# Designing a minibinder for a fimbrial-type adhesion domain

How does a small protein hold on to the exposed edges of β-strands? Their backbone groups need hydrogen-bond partners at the right spacing, while the side chains between them must fit whatever space the target leaves. That is the problem posed by this fimbrial-type adhesion domain-containing protein from Burkholderiales.

Target sequence: MKKILFGLTILSAFAAAGAQAESTIGARGNINFVGSINADSCTVRSPGASSSGANMLVDMGPVSAKTLGTEATPATSAGGITSISKNIDMQIECATGTKVELKLAPTATSGKGIAVTGGAQNVQIMLVSDQTILDFTSGTAKLEAPYADGAINIPLTAYYTRKAGAEVADVVGGQANATVAYELSYE

Starting binder, 66 residues: QFKPEKTNVLFFSAGYIGGDDKDFDKDYKEDLKEVKEEIKKNDLEELDKLVDESFEKNYKAYKASQ

Co-folded model of the target and the binder:
Amino acid sequence: MKKILFGLTILSAFAAAGAQAESTIGARGNINFVGSINADSCTVRSPGASSSGANMLVDMGPVSAKTLGTEATPATSAGGITSISKNIDMQIECATGTKVELKLAPTATSGKGIAVTGGAQNVQIMLVSDQTILDFTSGTAKLEAPYADGAINIPLTAYYTRKAGAEVADVVGGQANATVAYELSYE
Amino acid sequence: QFKPEKTNVLFFSAGYIGGDDKDFDKDYKEDLKEVKEEIKKNDLEELDKLVDESFEKNYKAYKASQ
Repeated sequence: MKKILFGLTILSAFAAAGAQAESTIGARGNINFVGSINADSCTVRSPGASSSGANMLVDMGPVSAKTLGTEATPATSAGGITSISKNIDMQIECATGTKVELKLAPTATSGKGIAVTGGAQNVQIMLVSDQTILDFTSGTAKLEAPYADGAINIPLTAYYTRKAGAEVADVVGGQANATVAYELSYE
Repeated sequence: QFKPEKTNVLFFSAGYIGGDDKDFDKDYKEDLKEVKEEIKKNDLEELDKLVDESFEKNYKAYKASQ
């Protein structure tokens, strides 16, 4: 029965079960992969954003072109003053977990940054975590944190910057919006 | 491995990038319309009220800064 049942289940379940992998530790030989993940097991908030469900609005506010830094130095404008920034900080709570990974995928990239839509030209968004510039050149960036007691905070700060090679005088004012998909996983 | 049930988004919205532009009131209205169209296109209409609130706040902040 067990062998016939497994054989029948495998044949019947190929259409249904194509999403699962198992690992074994000593008992019947079942292998439990850490990160058998239900999205309902984790919640994500940002105190720097406004939320409707899991989708978040990051209000970057009005920004003067004179305060924009560069891709390499987002936090410092051409005049050497601190650029305007928005602290996003992702707060993650999971029912169970070990290590947490946050994957960010902009709809469109601009150099290492996030491309914007709207009337503004020669600007982009740069994300910085714990003084490390996130590089979106490949289309995504990942942030990892070990899951500890309670909530995990992933530092995340956003800046508008000039595009690579653009001068402040090249910036055309206007609205600058962007959409960034995020995926949370844990092991 | 992990496979999320639904892709979630961070939607970045700015008031205005620029200087003392006399076209700000016109650009603000056009930009709000464009953002609302982008939200609808991406099935993010749940953010519609938050976008209105963000734009109104940023408009008032810009006018106060002149």

The binder lays two strands along the target's backbone, and its two helices touch the neighbouring surface. All structures and effects on binding described here are computed predictions, and none is measured. Each mutant is made from, and compared with, the best design so far, called the incumbent.

## F to Y at position 2, N to P at position 8, V to Y at position 51

What happens when the first strand gains a proline and two other positions gain tyrosines? The combination is predicted to be neutral, so the starting design remains the incumbent.

Like the asparagine, binder P8 rests against target A54 and Y182 and forms a backbone hydrogen bond with Y182. Proline can still accept such a bond through its carbonyl. In the second helix, binder Y51 keeps the contact with target L57 and adds a hydrogen bond to Q175, with no evident net benefit. Position 2 loses only a marginal contact.

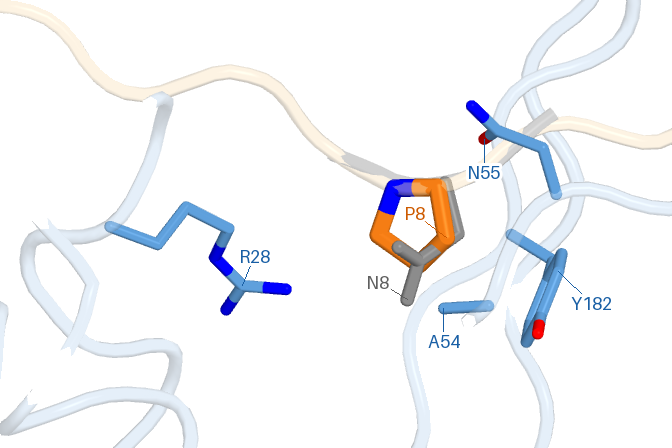
N to P at position 8 beside target A54, N55 and Y182, with the old side chain gray, the new one orange and target residues blue. Only one of the repeated predictions is pictured each time, with dashes for its possible hydrogen bonds; the description keeps to bonds found in a majority of the models.

## K to G at position 6

Does removing a side chain just ahead of the first strand matter? The mutation is predicted to be beneficial, and this mutant becomes the incumbent.

Neither residue holds a steady contact with the target, so direct contacts cannot explain the gain. Further along, binder F11 now meets target N177, F12 reaches A158, and Y16 pairs with the backbone of G61. Perhaps a more flexible loop lets the strands settle better.

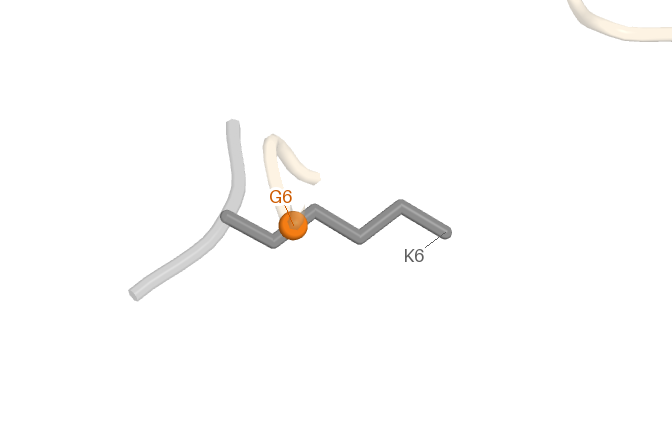
K to G at position 6, with the old binder overlaid on the new pose and no target residue near enough to draw.

## G to K at position 19, D to N at position 31, V to T at position 35

What follows from a loop lysine and two polar substitutions in the first helix? Together they are predicted to be beneficial, and all three are carried forward.

Binder V35 merely lies against target Q175, whereas threonine, similar in size but bearing a hydroxyl, hydrogen-bonds to Q175 and N177. That plausibly suits this amide-rich patch. Binder N31 keeps the aspartate's contact with Q175, and K19 has no steady partner in this model. The binder also shifts, bringing its A14 against target Y160 and A176, so no single mutation can take the credit.

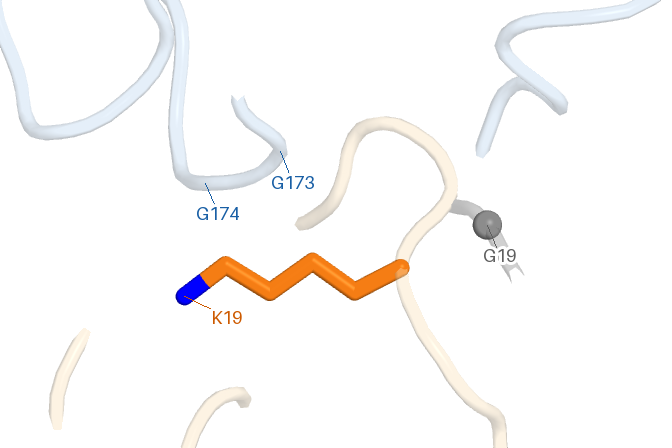
G to K at position 19, near target G173 and G174.

## T to P at position 7, S to L at position 13

How does the binder respond to changes at both ends of its first strand? The pair is predicted to be deleterious and is discarded.

Binder S13 pairs with the backbone of target V58 and M60 and hydrogen-bonds to N177. Leucine instead enters the hydrophobic pocket of target V58, M60, I125, A178 and V180, which binder F12 occupies in the incumbent. Binder V9 likewise takes over from N8 at target Y182. The strand appears to slip by one residue, perhaps because leucine competes for the pocket. Position 7 makes only glancing contact before and after.

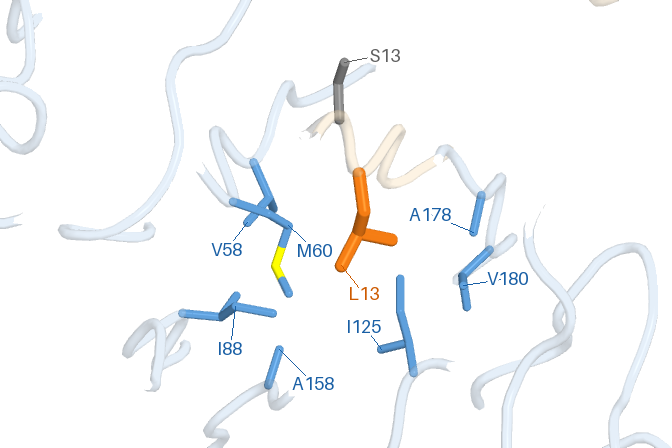
S to L at position 13 among target V58, M60, I125, A178 and V180, with the old binder overlaid on the new pose.

## E to D at position 5, Y to Q at position 28, K to Q at position 57

What is the effect of one shorter acid and two new glutamines? The predicted effect is deleterious, leaving the incumbent in place.

Binder K57, in the second helix, forms a salt bridge with target D59, which uncharged glutamine cannot reproduce. This is the most obvious candidate for the loss, though it is not tested alone. Binder Y28 only grazes target P62, its replacement has no steady contact, and neither acid at position 5 engages the target.

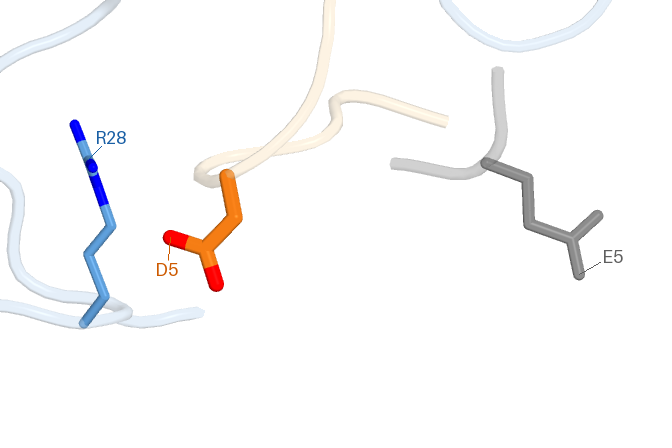
E to D at position 5 near target R28, with the old binder overlaid on the new pose.

## F to Y at position 11, S to I at position 13, N to L at position 42

How do a tyrosine in the first strand and two new aliphatic side chains fare? They are predicted to be strongly deleterious, and none is kept.

Binder Y11 preserves the backbone pairing with target M56 and V58 but loses contact with N177. Binder I13 leans on target L57 and, like leucine, cannot replace serine's side-chain hydrogen bond to N177. Position 42 gives up a faint contact with target T179, and the binder shifts. Both hydrophobic replacements of S13 thus accompany losses, suggesting a preference for a small polar residue, although neither is isolated.

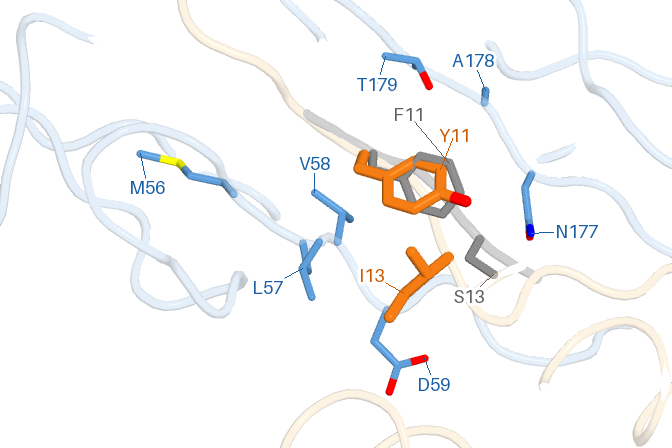
S to I at position 13 and F to Y at position 11, with target M56 to D59 and N177 to T179.

## N to R at position 31

Does a long, positive side chain on the first helix make a difference? This mutation is predicted to be neutral, and the incumbent keeps its asparagine.

Binder R31 retains the contact with target Q175 and adds a hydrogen bond to it, while binder L10 and F12 lose contact with target V58 and A158, respectively. A surface hydrogen bond competes with water and restrains a flexible side chain, which may explain the lack of gain.

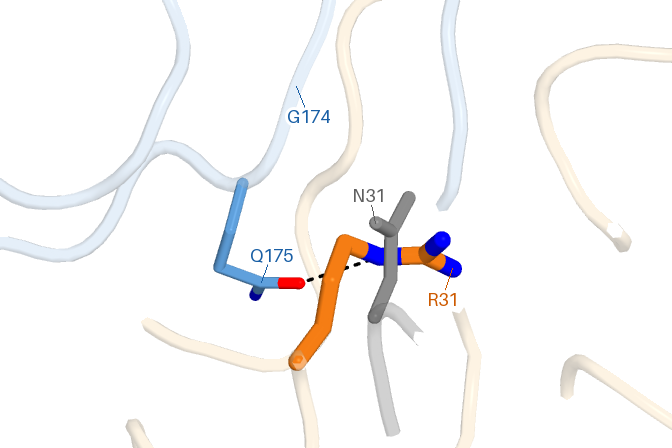
N to R at position 31, beside target G174 and Q175.

## F to M at position 2, F to Y at position 12

What if two phenylalanines are replaced, one near the N-terminus and one in the first strand? The result is predicted to be deleterious, so both phenylalanines stay.

Binder F12 is surrounded by target V58, M60, I88, I125, L127, A158, A178 and V180. Tyrosine leaves this pocket for L57 and N177, taking the usual place of binder F11, which moves toward target I88 and V180. The strand seems to slip again, perhaps to avoid burying a hydroxyl. New contacts from binder M2 to target E101 and S185 through E187 do not rescue the mutant.

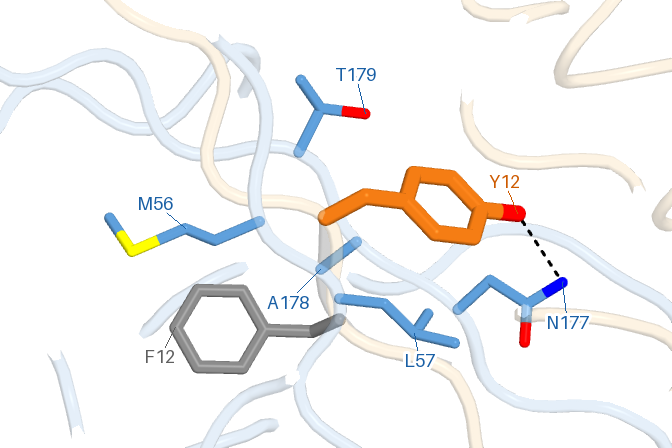
F to Y at position 12 with target M56, L57 and N177 to T179, the old binder overlaid on the new pose.

## Q to E at position 1, F to P at position 12, L to A at position 50

What comes of a terminal acid, a strand proline and a smaller helix residue? This set is predicted to be strongly deleterious and is dropped.

Binder P12 only brushes target V58 and A178. It is too small to fill the pocket, lacks a backbone NH, and loses the pairing with A178 as the binder shifts. Binder A50 also surrenders most of leucine's contact with target S50 and S51, while position 1 remains unengaged. Proline is the likeliest cause, but the mutations are not separated.

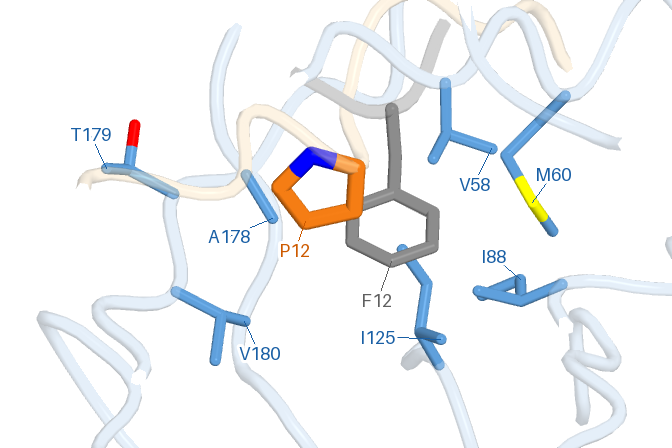
F to P at position 12, with target V58, M60, I88, I125 and A178 to V180.

## F to Y at position 12

What does the added hydroxyl do on its own? It is predicted to be strongly deleterious, and the incumbent retains F12.

Of phenylalanine's many partners, binder Y12 keeps only target A178, and even there the backbone hydrogen bond disappears. Since nothing else is mutated, the loss belongs to this substitution. The pocket's nonpolar lining probably offers the hydroxyl neither room nor a partner, consistent with tyrosine leaving it in the earlier mutant.

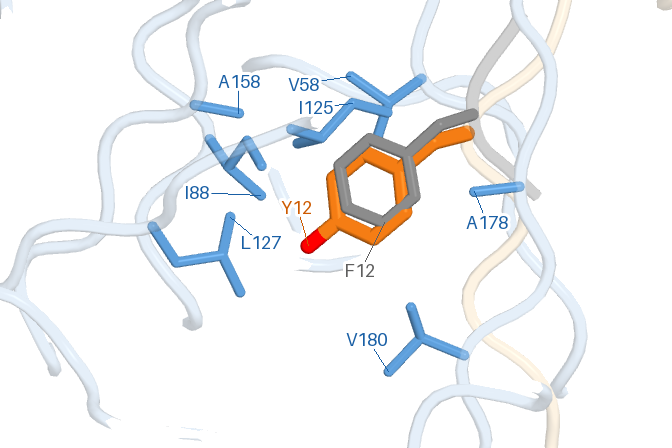
F to Y at position 12, with target V58, I88, I125, L127, A158, A178 and V180.

## A to P at position 14, G to I at position 18

How do a proline between the strands and an isoleucine in the second strand affect the design? The prediction is beneficial, and both mutations enter the new incumbent.

Binder A14 contacts target Y160 and A176. Proline trades these for packing against D59 and backbone hydrogen bonds with M60 and G61. Binder G18 offers only backbone pairing with target V63, whereas isoleucine also pairs with A65 and covers P62 and V63. Proline may preorganize the loop, and β-branched isoleucine favors a strand while supplying nonpolar surface. Their separate contributions are unknown.

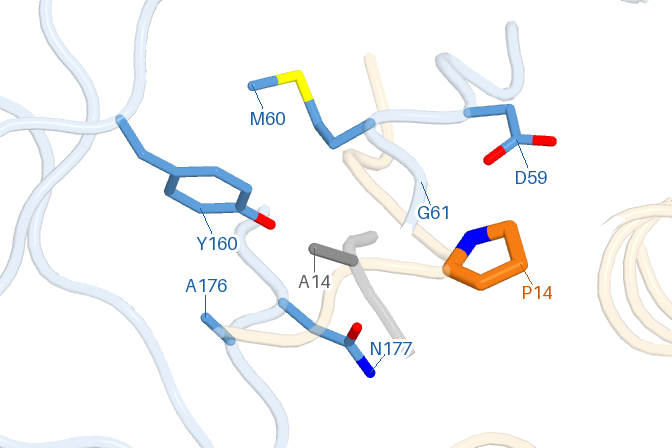
A to P at position 14, with target D59 to G61, Y160, A176 and N177.

## F to W at position 2, E to D at position 34, L to Y at position 47

What do two bulkier side chains and a shorter acid bring? Their combined effect is predicted to be deleterious, and the incumbent stands.

In the second helix, binder Y47 extends leucine's contact with target N55 to M56 and L57. Meanwhile, binder V9 loses its packing against target N55, and F11 against A178. Tyrosine may crowd the first strand, but the contacts do not settle the cause. Binder W2 has no steady partner, and either acid at position 34 only skims target Q175.

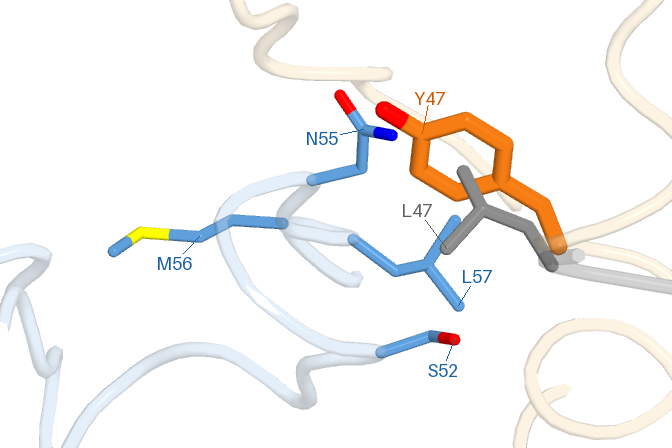
L to Y at position 47, beside target S52, N55, M56 and L57.

## F to L at position 11, Y to F at position 16, I to V at position 18

What happens when three strand side chains are trimmed? The mutant is predicted to be deleterious and is set aside.

All three positions keep their backbone pairing. However, binder L11 contacts target L57 without reaching A178 or T179, and V18 contacts target V63 without reaching P62. Binder F16 reproduces tyrosine's contacts, including those with target P62, G174 and Q175. Reduced packing at positions 11 and 18 is therefore a reasonable, though unproven, explanation.

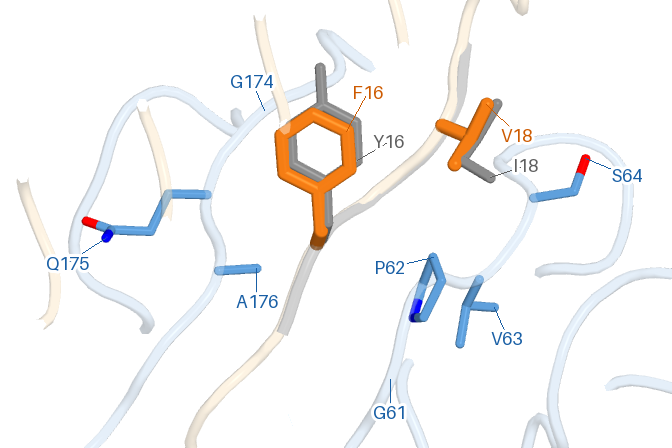
Y to F at position 16 and I to V at position 18, with target G61 to S64 and G174 to A176.

## L to P at position 47

What does proline do in the second helix? It is predicted to be strongly deleterious, so leucine stays.

Binder P47 loses leucine's contact with target N55. The binder shifts, and even its T35, in the other helix, loses a hydrogen bond to target Q175. Proline cannot donate a helical backbone hydrogen bond, so distortion of the helix may account for this wider disturbance.

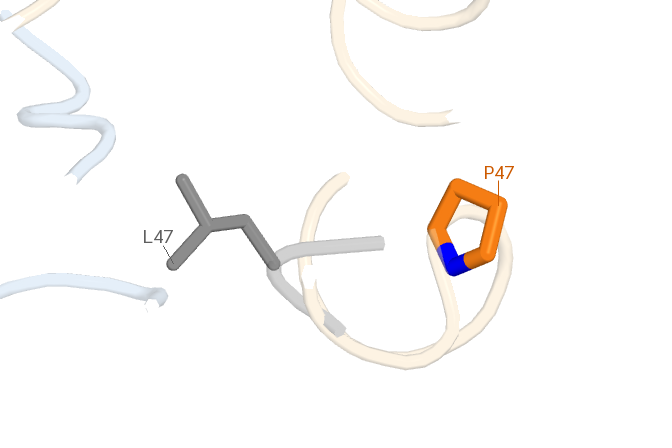
L to P at position 47, with the old binder overlaid on the new pose and no target residue within drawing range.

## P to M at position 14

How does methionine compare with proline in the connecting loop? The exchange is predicted to be deleterious, and the incumbent keeps P14.

Binder M14 still contacts target D59 and pairs with G61, but the backbone bond to M60 passes to binder S13, which loses its hold on target N177. Neither alanine nor methionine constrains the backbone as proline does, suggesting that loop shape matters more here than side-chain bulk.

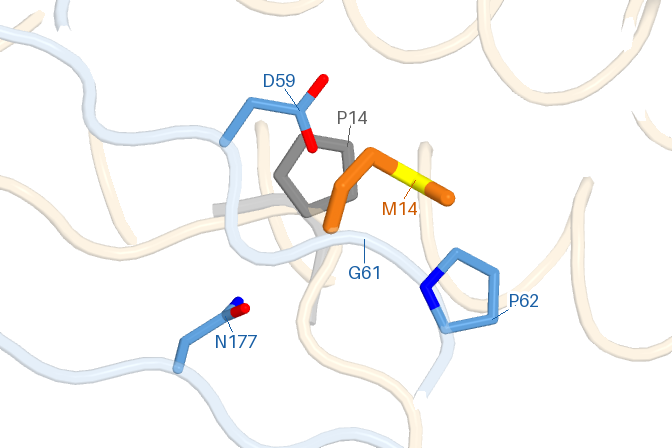
P to M at position 14, with target D59, G61, P62 and N177.

## The resulting design

The best design carries K to G at position 6, A to P at position 14, G to I at position 18, G to K at position 19, D to N at position 31 and V to T at position 35. It is predicted to bind far better than the starting design, with a confidently modelled interface. In this model, binder K19 also hydrogen-bonds to the backbone of target V168, A169 and V171.

Final sequence: QFKPEGTNVLFFSPGYIIKDDKDFDKDYKENLKETKEEIKKNDLEELDKLVDESFEKNYKAYKASQ

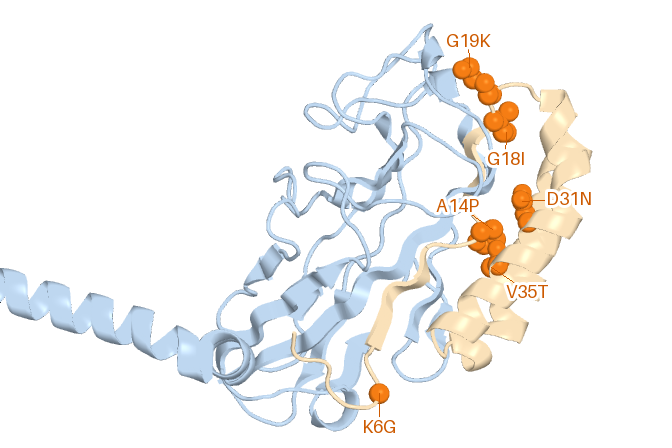
The whole final complex, with the target pale blue, the binder pale orange and side chains that differ from the start as orange spheres.

## What this target wants from a binder

The predictions favor strands that pair with the target's backbone on both sides, along M56 to A65 and G174 to Y182. The clearest side-chain preference is phenylalanine at binder position 12, filling the nonpolar pocket around target I88, I125 and L127. Binder I17 supplies further hydrophobic packing against target V123 and Y160.

Between and ahead of the strands, the models favor proline at binder position 14 and glycine at position 6. Evidence from combined mutations also points to phenylalanine at position 11, serine at 13 and isoleucine at 18. On the helices, it supports threonine at binder position 35 facing target Q175 and N177, and lysine at position 57 facing target D59.

The predictions argue against tyrosine or proline at binder position 12, proline at 47 and, less firmly, hydrophobic residues at 13. Extra hydrogen bonds to target Q175 from binder positions 31 or 51 bring no predicted advantage, so preserving the strand register and the filled pocket comes first.